The binder, a nanobody, covered a face of the CRM domain-containing protein where a loop ran into a short strand, with helices alongside. This surface mixed exposed hydrophobic side chains with charged residues and backbone groups available for hydrogen bonding. All structures and outcomes described here were predicted by computation, and none was measured in an assay.

Target sequence: MLTGKQKRFLRAEAHHLTPIFQVGKGGVNENMITQIKEALEVRELIKVAILQNNNDDKHQVAEDLAAGAGAELVQLIGHTVVLYKESRENKTIKLP

Starting nanobody: QVQLVESGGGLVQAGGSLRLSCAASGSTISRYLMGWYRQAPGKQRELVAVIFGKGGTYYADSVEGRSTISSDNAKNTVYLQLSSLKPEDTAVYYCNAQRLKRTPPGSEYDYWGQGTQVTVSS

Predicted starting complex, target first:
């Protein structure tokens, strides 16, 4: 579980990141979660966009992404979700 | 620092195919998460495809089944093969390289090419 200080640090690190996943009207699915897990192992901090055509509760989408990937939910702001998971083989982020 | 140059765009009839190339220099593409994004007039830039680690990929719904992202480390080049093209695919296509390792505050984050125009006639 991330501390408030760790979350603030990660939000700053994520500010300029470009989303590499999108959640559309199909919602969160198992294939997306599998690819998110692989992406987090390569880069510990990622952005996911929630598209305008998604009708799900954005907070539920963010929770489903985090829970499915075994990741920490760093931020949900607007239509953007930021996820963090420490990599097993490619650790690069040092949390405060 | 990496520089990205896209090529392979052009005018194509609906139903046609194109292969876009992104030649990288200044660093190896294996150090980056590589992706393709596109921007149509009056619209926000949107994700098309991303390739990361050991063959992991993600495709936007709008191009899934009609596109393939791949990389050639020997040529330091990333490709986007587009098929069954539609007028809705008309956009400037941008190559993107994102750092795999943590970026300190105030330093580099990601790199963009200048784009290549794809125009699909009806």
């Amino acid at each position: 579980m991330l501390t408030g200080k760790q979350k603030r640090f990660l939000r700053a690190e994520a500010h300029h990141l470009t989303p590499i996943f999108q959640v559309g009207k199909g919602g969160v699915n198992e294939n997306m979660i599998t690819q998110i897990k692989e992406a987090l192992e390569v880069r510990e901090l990622i952005k996911v966009a929630i598209l305008q055509n998604n009708n799900d509760d954005k907070h539920q989408v963010a929770e489903d992404l985090a829970a499915g990937a075994g990741a920490e939910l760093v931020q949900l702001i607007g239509h953007t979700v930021v996820l963090y998971k420490e990599s097993r083989e490619n650790k690069t982020i040092k949390l405060p | 620092q990496v520089q990205l140059v896209e090529s392979g765009g052009g005018l194509v009839q609906a139903g046609g195919s194109l292969r876009l190339s992104c030649a990288a220099s200044g660093s190896t593409i294996s150090r980056y998460l590589m992706g393709w994004y596109r921007q149509a007039p009056g619209k926000q830039r949107e994700l098309v495809a991303v390739i990361f680690g050991k063959g992991g990929t993600y495709y936007a719904d709008s191009v899934e089944g009609r596109s393939t992202i791949s990389s050639d480390n020997a040529k330091n080049t990333v490709y986007l093969q587009l098929s069954s093209l539609k007028p809705e695919d008309t956009a400037v296509y941008y190559c993107n390289a994102q750092r795999l390792k943590r970026t300190p505050p105030g330093s580099e984050y990601d790199y963009w090419g200048q784009g290549t125009q794809v125009t699909v006639s009806s």

Residues are numbered sequentially along each chain, not by an antibody scheme. At the start, binder L33, L47 and V50 gathered around target I20, while F52 and Y58 of CDR2 lay against target F21. Binder Y37, D110 and W112 met target T18, and CDR3 reached target E13, V42 and R43. Each variant carried replacements in the best binder so far, called the template, and was compared with it.

## Variant 1: positions 58, 103 and 109

With Y to R at position 58, T to R at position 103 and Y to K at position 109, the design ranked far lower than the start. Binder R58 still touched target F21, but hydrogen-bonded to target Q35 instead of the Q22 backbone. In CDR3, K109 lost tyrosine's contact with target H16, R103 found no lasting partner, and Q98 let go of target R43.

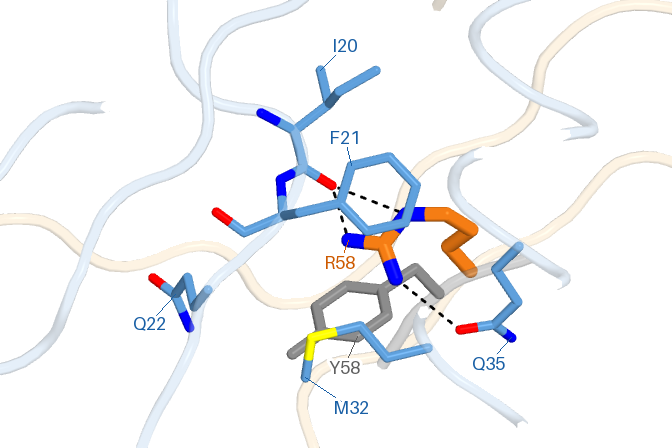
Y to R at position 58 near target F21, Q22 and Q35, with the old side chain gray, the new one orange and target residues blue. Dashes in these pictures mark polar contacts in a single prediction; the description keeps to bonds found in a majority of the models.

## Variant 2: position 58

Y to R at position 58, made alone, was expected to reduce affinity greatly. The hydrogen bond again moved from the target's Q22 backbone to Q35, and binder L47 and F52 both lost contact with target F21. This suggested that the flat tyrosine ring supported its neighbours in a way that flexible arginine could not.

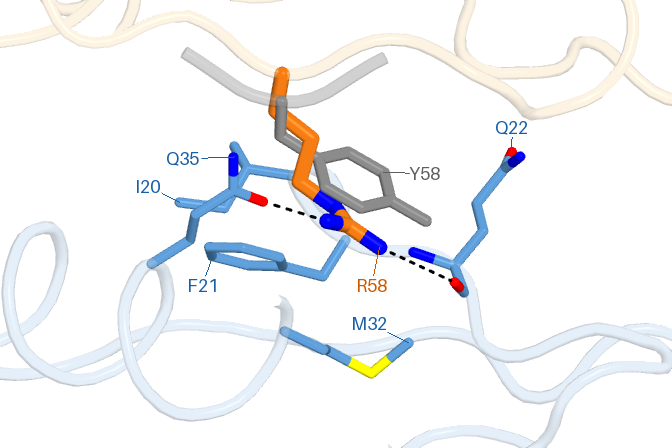
Y to R at position 58, with target I20, F21, Q22, M32 and Q35.

## Variant 3: positions 52, 53 and 102

Combining F to R at position 52, G to A at position 53 and R to K at position 102 ranked far lower, and the binder could not be placed reliably. Binder F52 had rested on target F21, Q35, E38 and A39. Putting a charge in that partly hydrophobic site was a plausible cause, though it was not tested alone.

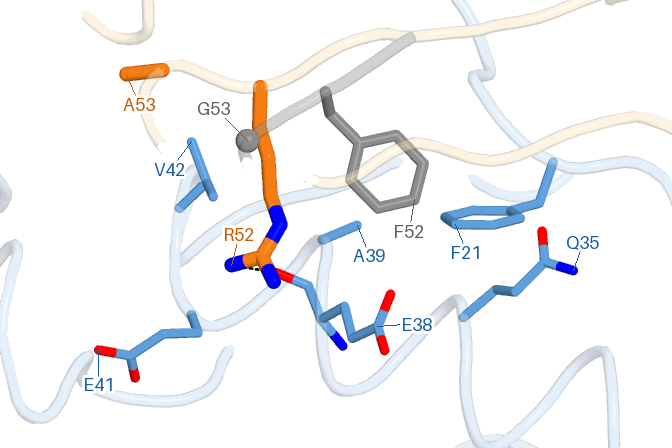
F to R at position 52 and G to A at position 53, near target F21, Q35, E38 and V42.

## Variant 4: positions 52, 58 and 103

After F to Y at position 52, Y to R at position 58 and T to L at position 103, the modelled interface deteriorated sharply. The binding arrangement was too uncertain for contacts to be read. Binder R58 had already been damaging alone, so the result said little about the other two replacements.

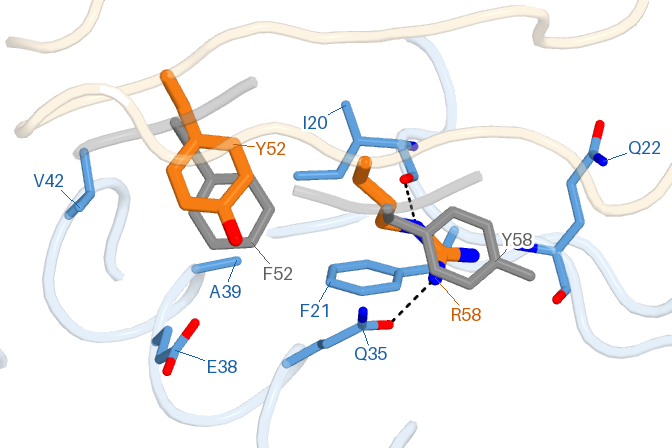
Y to R at position 58 and F to Y at position 52, near target F21, Q22, Q35 and E38.

## Variant 5: position 33

L to I at position 33 ranked higher and gave a new template. This CDR1 residue kept its contact with target I20 and added one with target R43. Isoleucine branches closer to the backbone than leucine, so a better fit in shape was the likely reason. Elsewhere, binder Y109 shifted from target H16 to L17, and binder Q98 stopped packing against target R43.

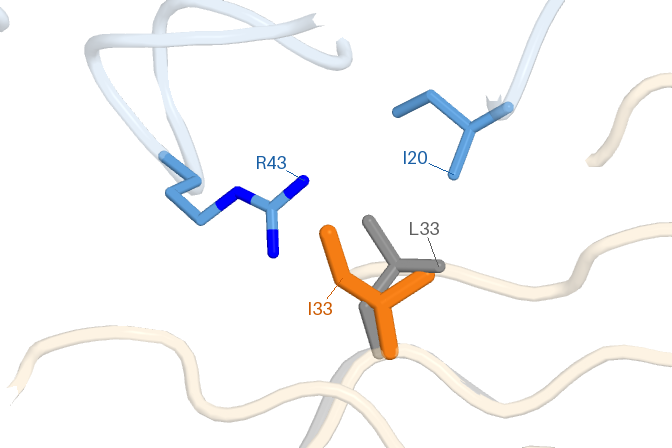
L to I at position 33, beside target I20 and R43.

## Variant 6: positions 52, 56 and 100

Together, F to Y at position 52, G to K at position 56 and L to I at position 100 were expected to enhance affinity, and all three entered the template. Binder Y52 preserved the aromatic packing and added a hydrogen bond to target E38. Binder K56 formed a salt bridge with the same glutamate, which glycine had only grazed, while binder I100 kept leucine's contact with target V42. The new bonds to E38 probably helped, but their shares could not be separated.

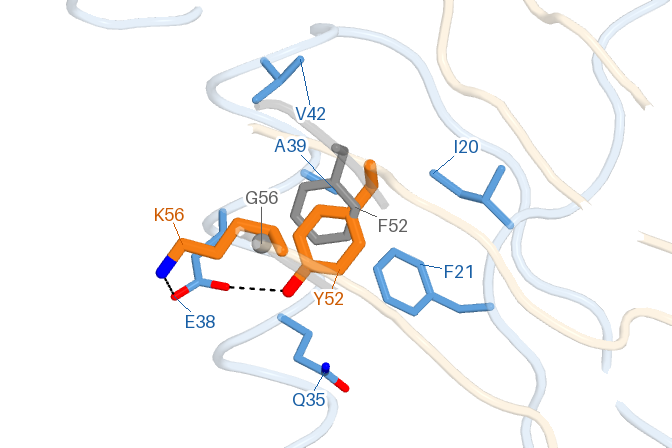
F to Y at position 52 and G to K at position 56, near target F21, Q35, E38 and A39.

## Variant 7: positions 52, 56 and 102

A variant with Y to A at position 52, K to D at position 56 and R to P at position 102 ranked far lower and yielded no dependable complex. Each replacement was a possible cause. Alanine removed the ring beside target F21, aspartate put a negative charge where target E38 had met a positive one, and proline could not sustain the salt bridge to target E13.

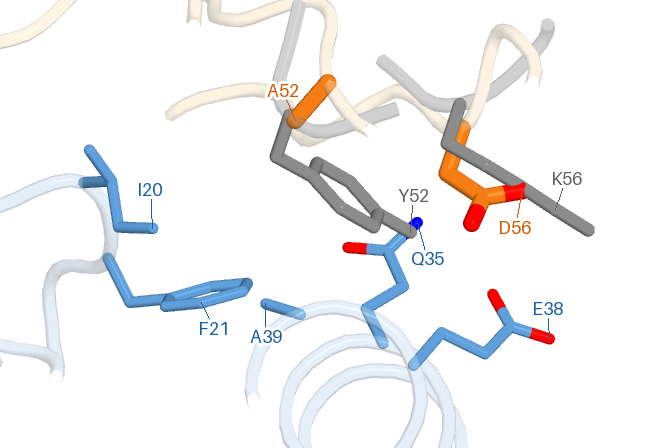
Y to A at position 52 and K to D at position 56, near target F21, Q35 and E38.

## Variant 8: position 109

Y to R at position 109 left the ranking essentially unchanged. The CDR3 tyrosine had touched target E13 and L17 and hydrogen-bonded to E13, whereas arginine made no persistent contact. The tyrosine's contacts therefore seemed dispensable, and the template was kept.

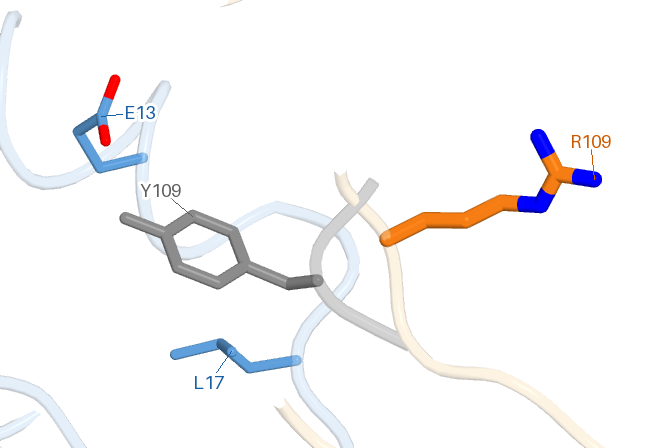
Y to R at position 109, with target E13 and L17.

## Variant 9: position 99

Predicted affinity held about steady with R to L at position 99, which was not adopted. Both residues hydrogen-bonded to target R43 through the binder's backbone, which probably explained why such different side chains served equally well.

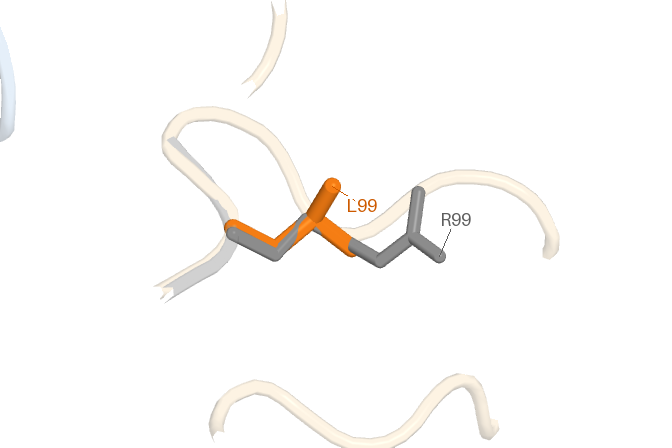
R to L at position 99, with no target residue near enough to draw.

## Variant 10: positions 56, 98 and 102

K to Y at position 56, Q to K at position 98 and R to N at position 102 sent the design far down the ranking, with no trustworthy placement on the target. The replacements removed the charged partners of target E38 and E13. Binder Q98 had also hydrogen-bonded to target R43 and the T18 backbone, and a lysine there may have been repelled by that arginine.

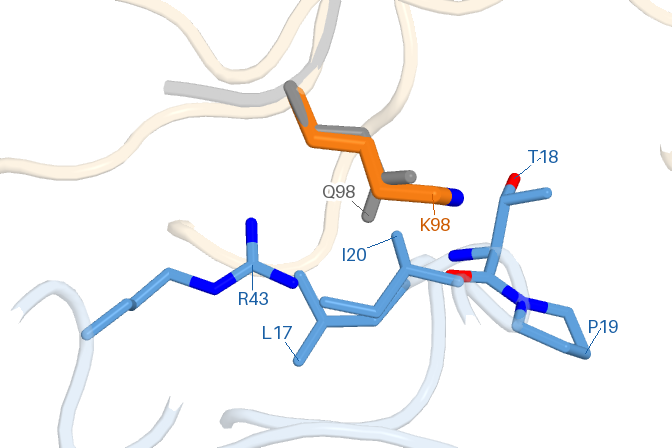
Q to K at position 98 near target T18, I20 and R43, with the variant laid onto the template's pose.

## Variant 11: position 109

The variant carrying Y to M at position 109 ranked about level with the template and was set aside. Methionine kept a hydrophobic contact with target L17 but lost those with target E13, again suggesting that tyrosine's hydrogen bond contributed little.

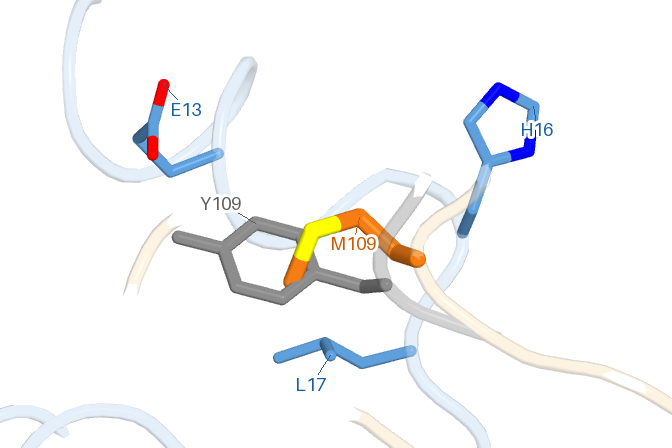
Y to M at position 109, with target E13, H16 and L17.

## Variant 12: positions 31, 102 and 105

With R to G at position 31, R to L at position 102 and P to R at position 105, the modelled interface was about as good as before, and the template stayed. Binder L102 exchanged the salt bridge to target E13 for packing against target L17, R43, L45 and I93. Binder positions 31 and 105 had no stable contacts before or after. Hydrophobic packing may have compensated for the lost charge pair.

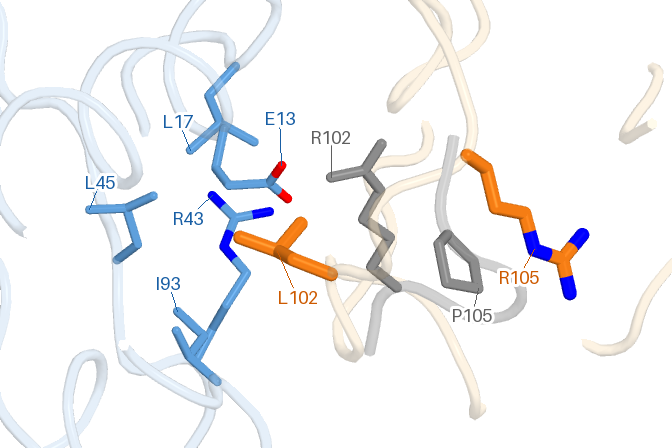
R to L at position 102 and P to R at position 105, with target E13, L17, R43, L45 and I93.

## Variant 13: positions 56, 101 and 109

K to R at position 56, K to Y at position 101 and Y to F at position 109 were jointly expected to reduce affinity. Binder R56 retained the salt bridge to target E38, and binder Y101 touched target I93 as well as T92. Binder F109 left target E13 and L17 for H16. Since position 109 had tolerated similar losses, these contacts did not clearly explain the decline.

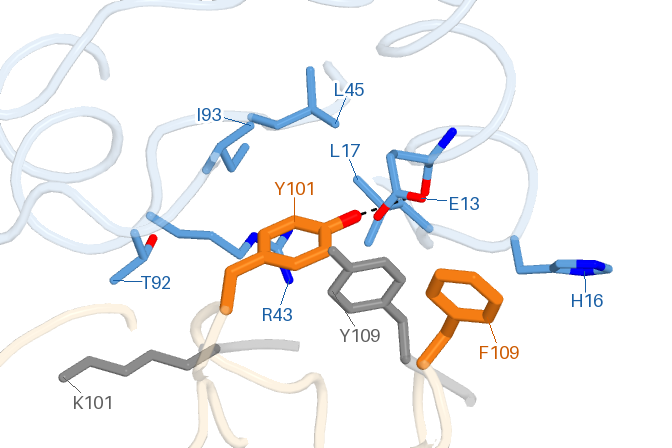
K to Y at position 101 and Y to F at position 109, with target E13, H16, L17, T92 and I93.

## Variant 14: positions 31, 102 and 109

With R to G at position 31, R to L at position 102 and Y to D at position 109, the modelled interface improved, and this variant became the template. Binder L102 traded target E13 for L17, R43 and L45, while binder G31 made no lasting contact. Binder D109 lost tyrosine's contacts and sat near the like charge of target E13, normally an unfavorable arrangement. Comparison with variant 12 pointed to gaining D109 or retaining P105 in the binder, but the contacts did not account for the gain.

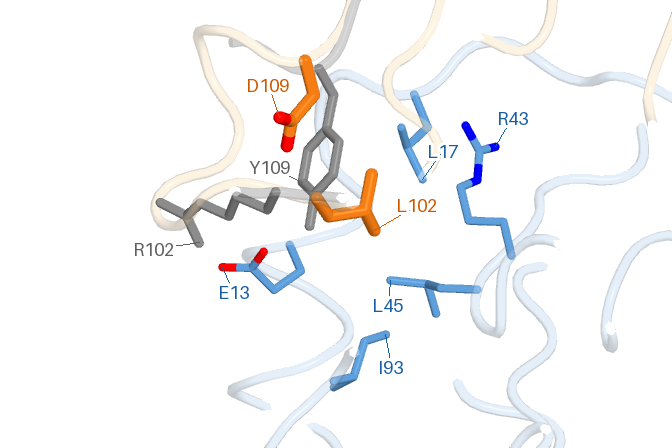
R to L at position 102 and Y to D at position 109, with target E13, L17, R43 and L45.

## Variant 15: positions 52, 101 and 103

Y to K at position 52, K to N at position 101 and T to I at position 103 together ranked far lower, leaving the binder's position unresolved. Lysine could not reproduce the ring's packing against target F21 and A39, even though its charge suited target E38. Every variant lacking an aromatic residue at binder position 52 had fared badly, although each also carried other replacements.

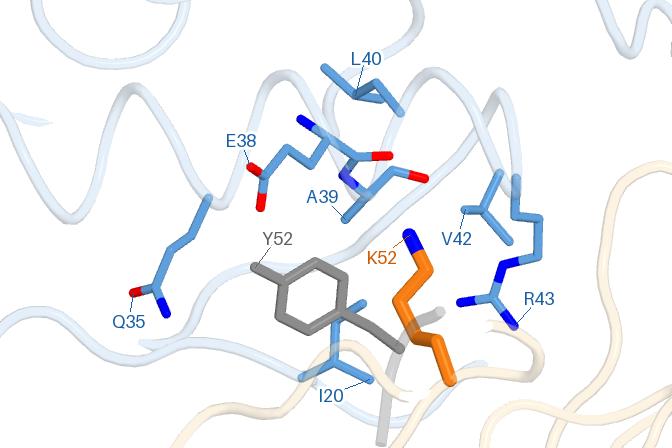
Y to K at position 52 near target Q35, E38 and A39, with the variant laid onto the template's pose.

## Variant 16: positions 98, 99 and 104

Q to H at position 98, R to Y at position 99 and P to K at position 104 were expected to reduce affinity severely. No reliable complex emerged. Histidine may have been unable to match glutamine's hydrogen bonds to target T18 and R43. However, binder P104 had rested on target E13 and binder R99 had bonded to target R43, so the cause remained open.

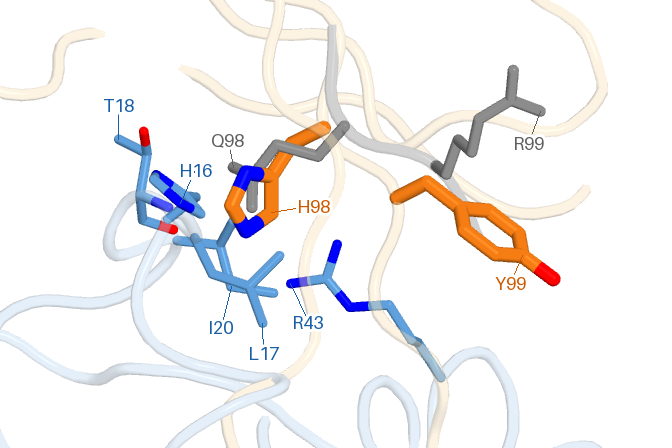
Q to H at position 98 and R to Y at position 99 near target T18 and R43, with the variant laid onto the template's pose.

## Variant 17: position 58

Y to L at position 58 made the modelled interface deteriorate greatly. Leucine touched target F21 and Q35 but lost both the packing and the backbone hydrogen bond at target Q22. Binder Y52 also moved off target F21, Q35 and its hydrogen bond to E38, gaining contact with V42. As with arginine, losing this tyrosine appeared to unsettle the neighbouring ring.

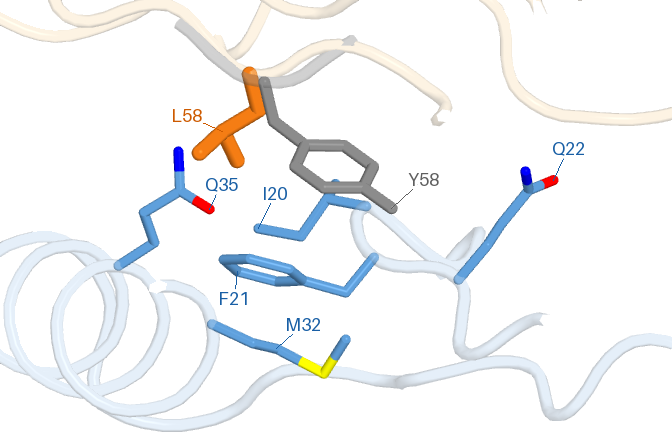
Y to L at position 58, with target F21, Q22 and Q35.

## Variant 18: position 105

P to Y at position 105 ranked far lower. Proline had only brushed target A12 and E13, and tyrosine found no steady partner. Elsewhere, binder L47, R99 and I100 lost their respective contacts with target F21, R43 and V42, while binder L102 and E108 gained target T92 and L17. An altered CDR3 shape was plausible, but arginine had been tolerated here in variant 12, so proline was not necessarily required.

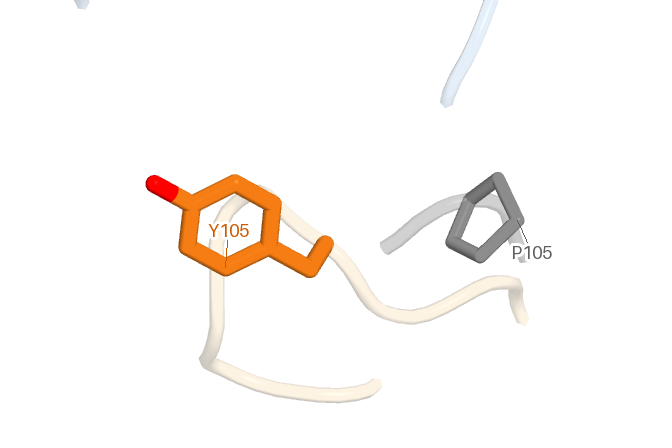
P to Y at position 105, with the template laid onto the new pose and no target residue near enough to draw.

## What the predictions favored

Variant 14 was the best design overall, ranking far higher than the start with a confidently predicted interface. It combined the replacements from variants 5, 6 and 14.

Final nanobody: QVQLVESGGGLVQAGGSLRLSCAASGSTISGYIMGWYRQAPGKQRELVAVIYGKGKTYYADSVEGRSTISSDNAKNTVYLQLSSLKPEDTAVYYCNAQRIKLTPPGSEDDYWGQGTQVTVSS

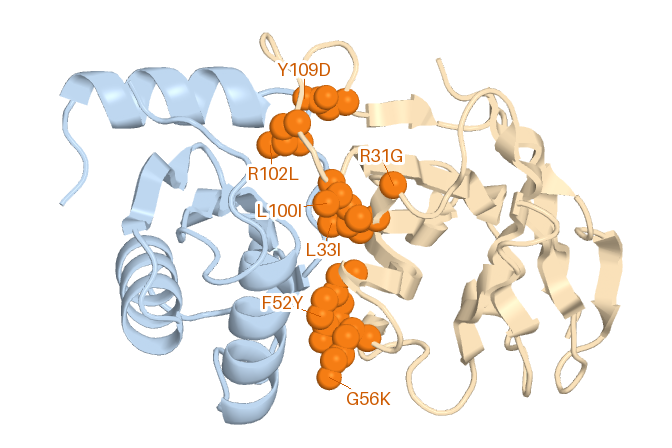
The whole final complex, with the target pale blue, the binder pale orange and side chains that differ from the start as orange spheres.

The predictions favored a hydrophobic cover for target I20 and F21, supplied by binder I33, L47, V50 and the rings at positions 52 and 58. Single replacements gave the clearest evidence, supporting isoleucine over leucine at 33 and tyrosine at 58, where it bonded to the target's Q22 backbone. Combined replacements supported giving target E38 a hydrogen-bond donor and a positive charge, as binder Y52 and K56 did.

In CDR3, the favored design kept Q98 between target T18 and R43, a backbone bond from position 99 to R43, and aliphatic side chains at 100 and 102 against target V42, L17 and L45. Binder position 109 accepted varied chemistry, and 99 accepted leucine. The predictions argued against arginine or leucine at binder position 58 and tyrosine at 105. With less certainty, they also argued against a non-aromatic residue at 52, an acid at 56, and lysine or histidine at 98.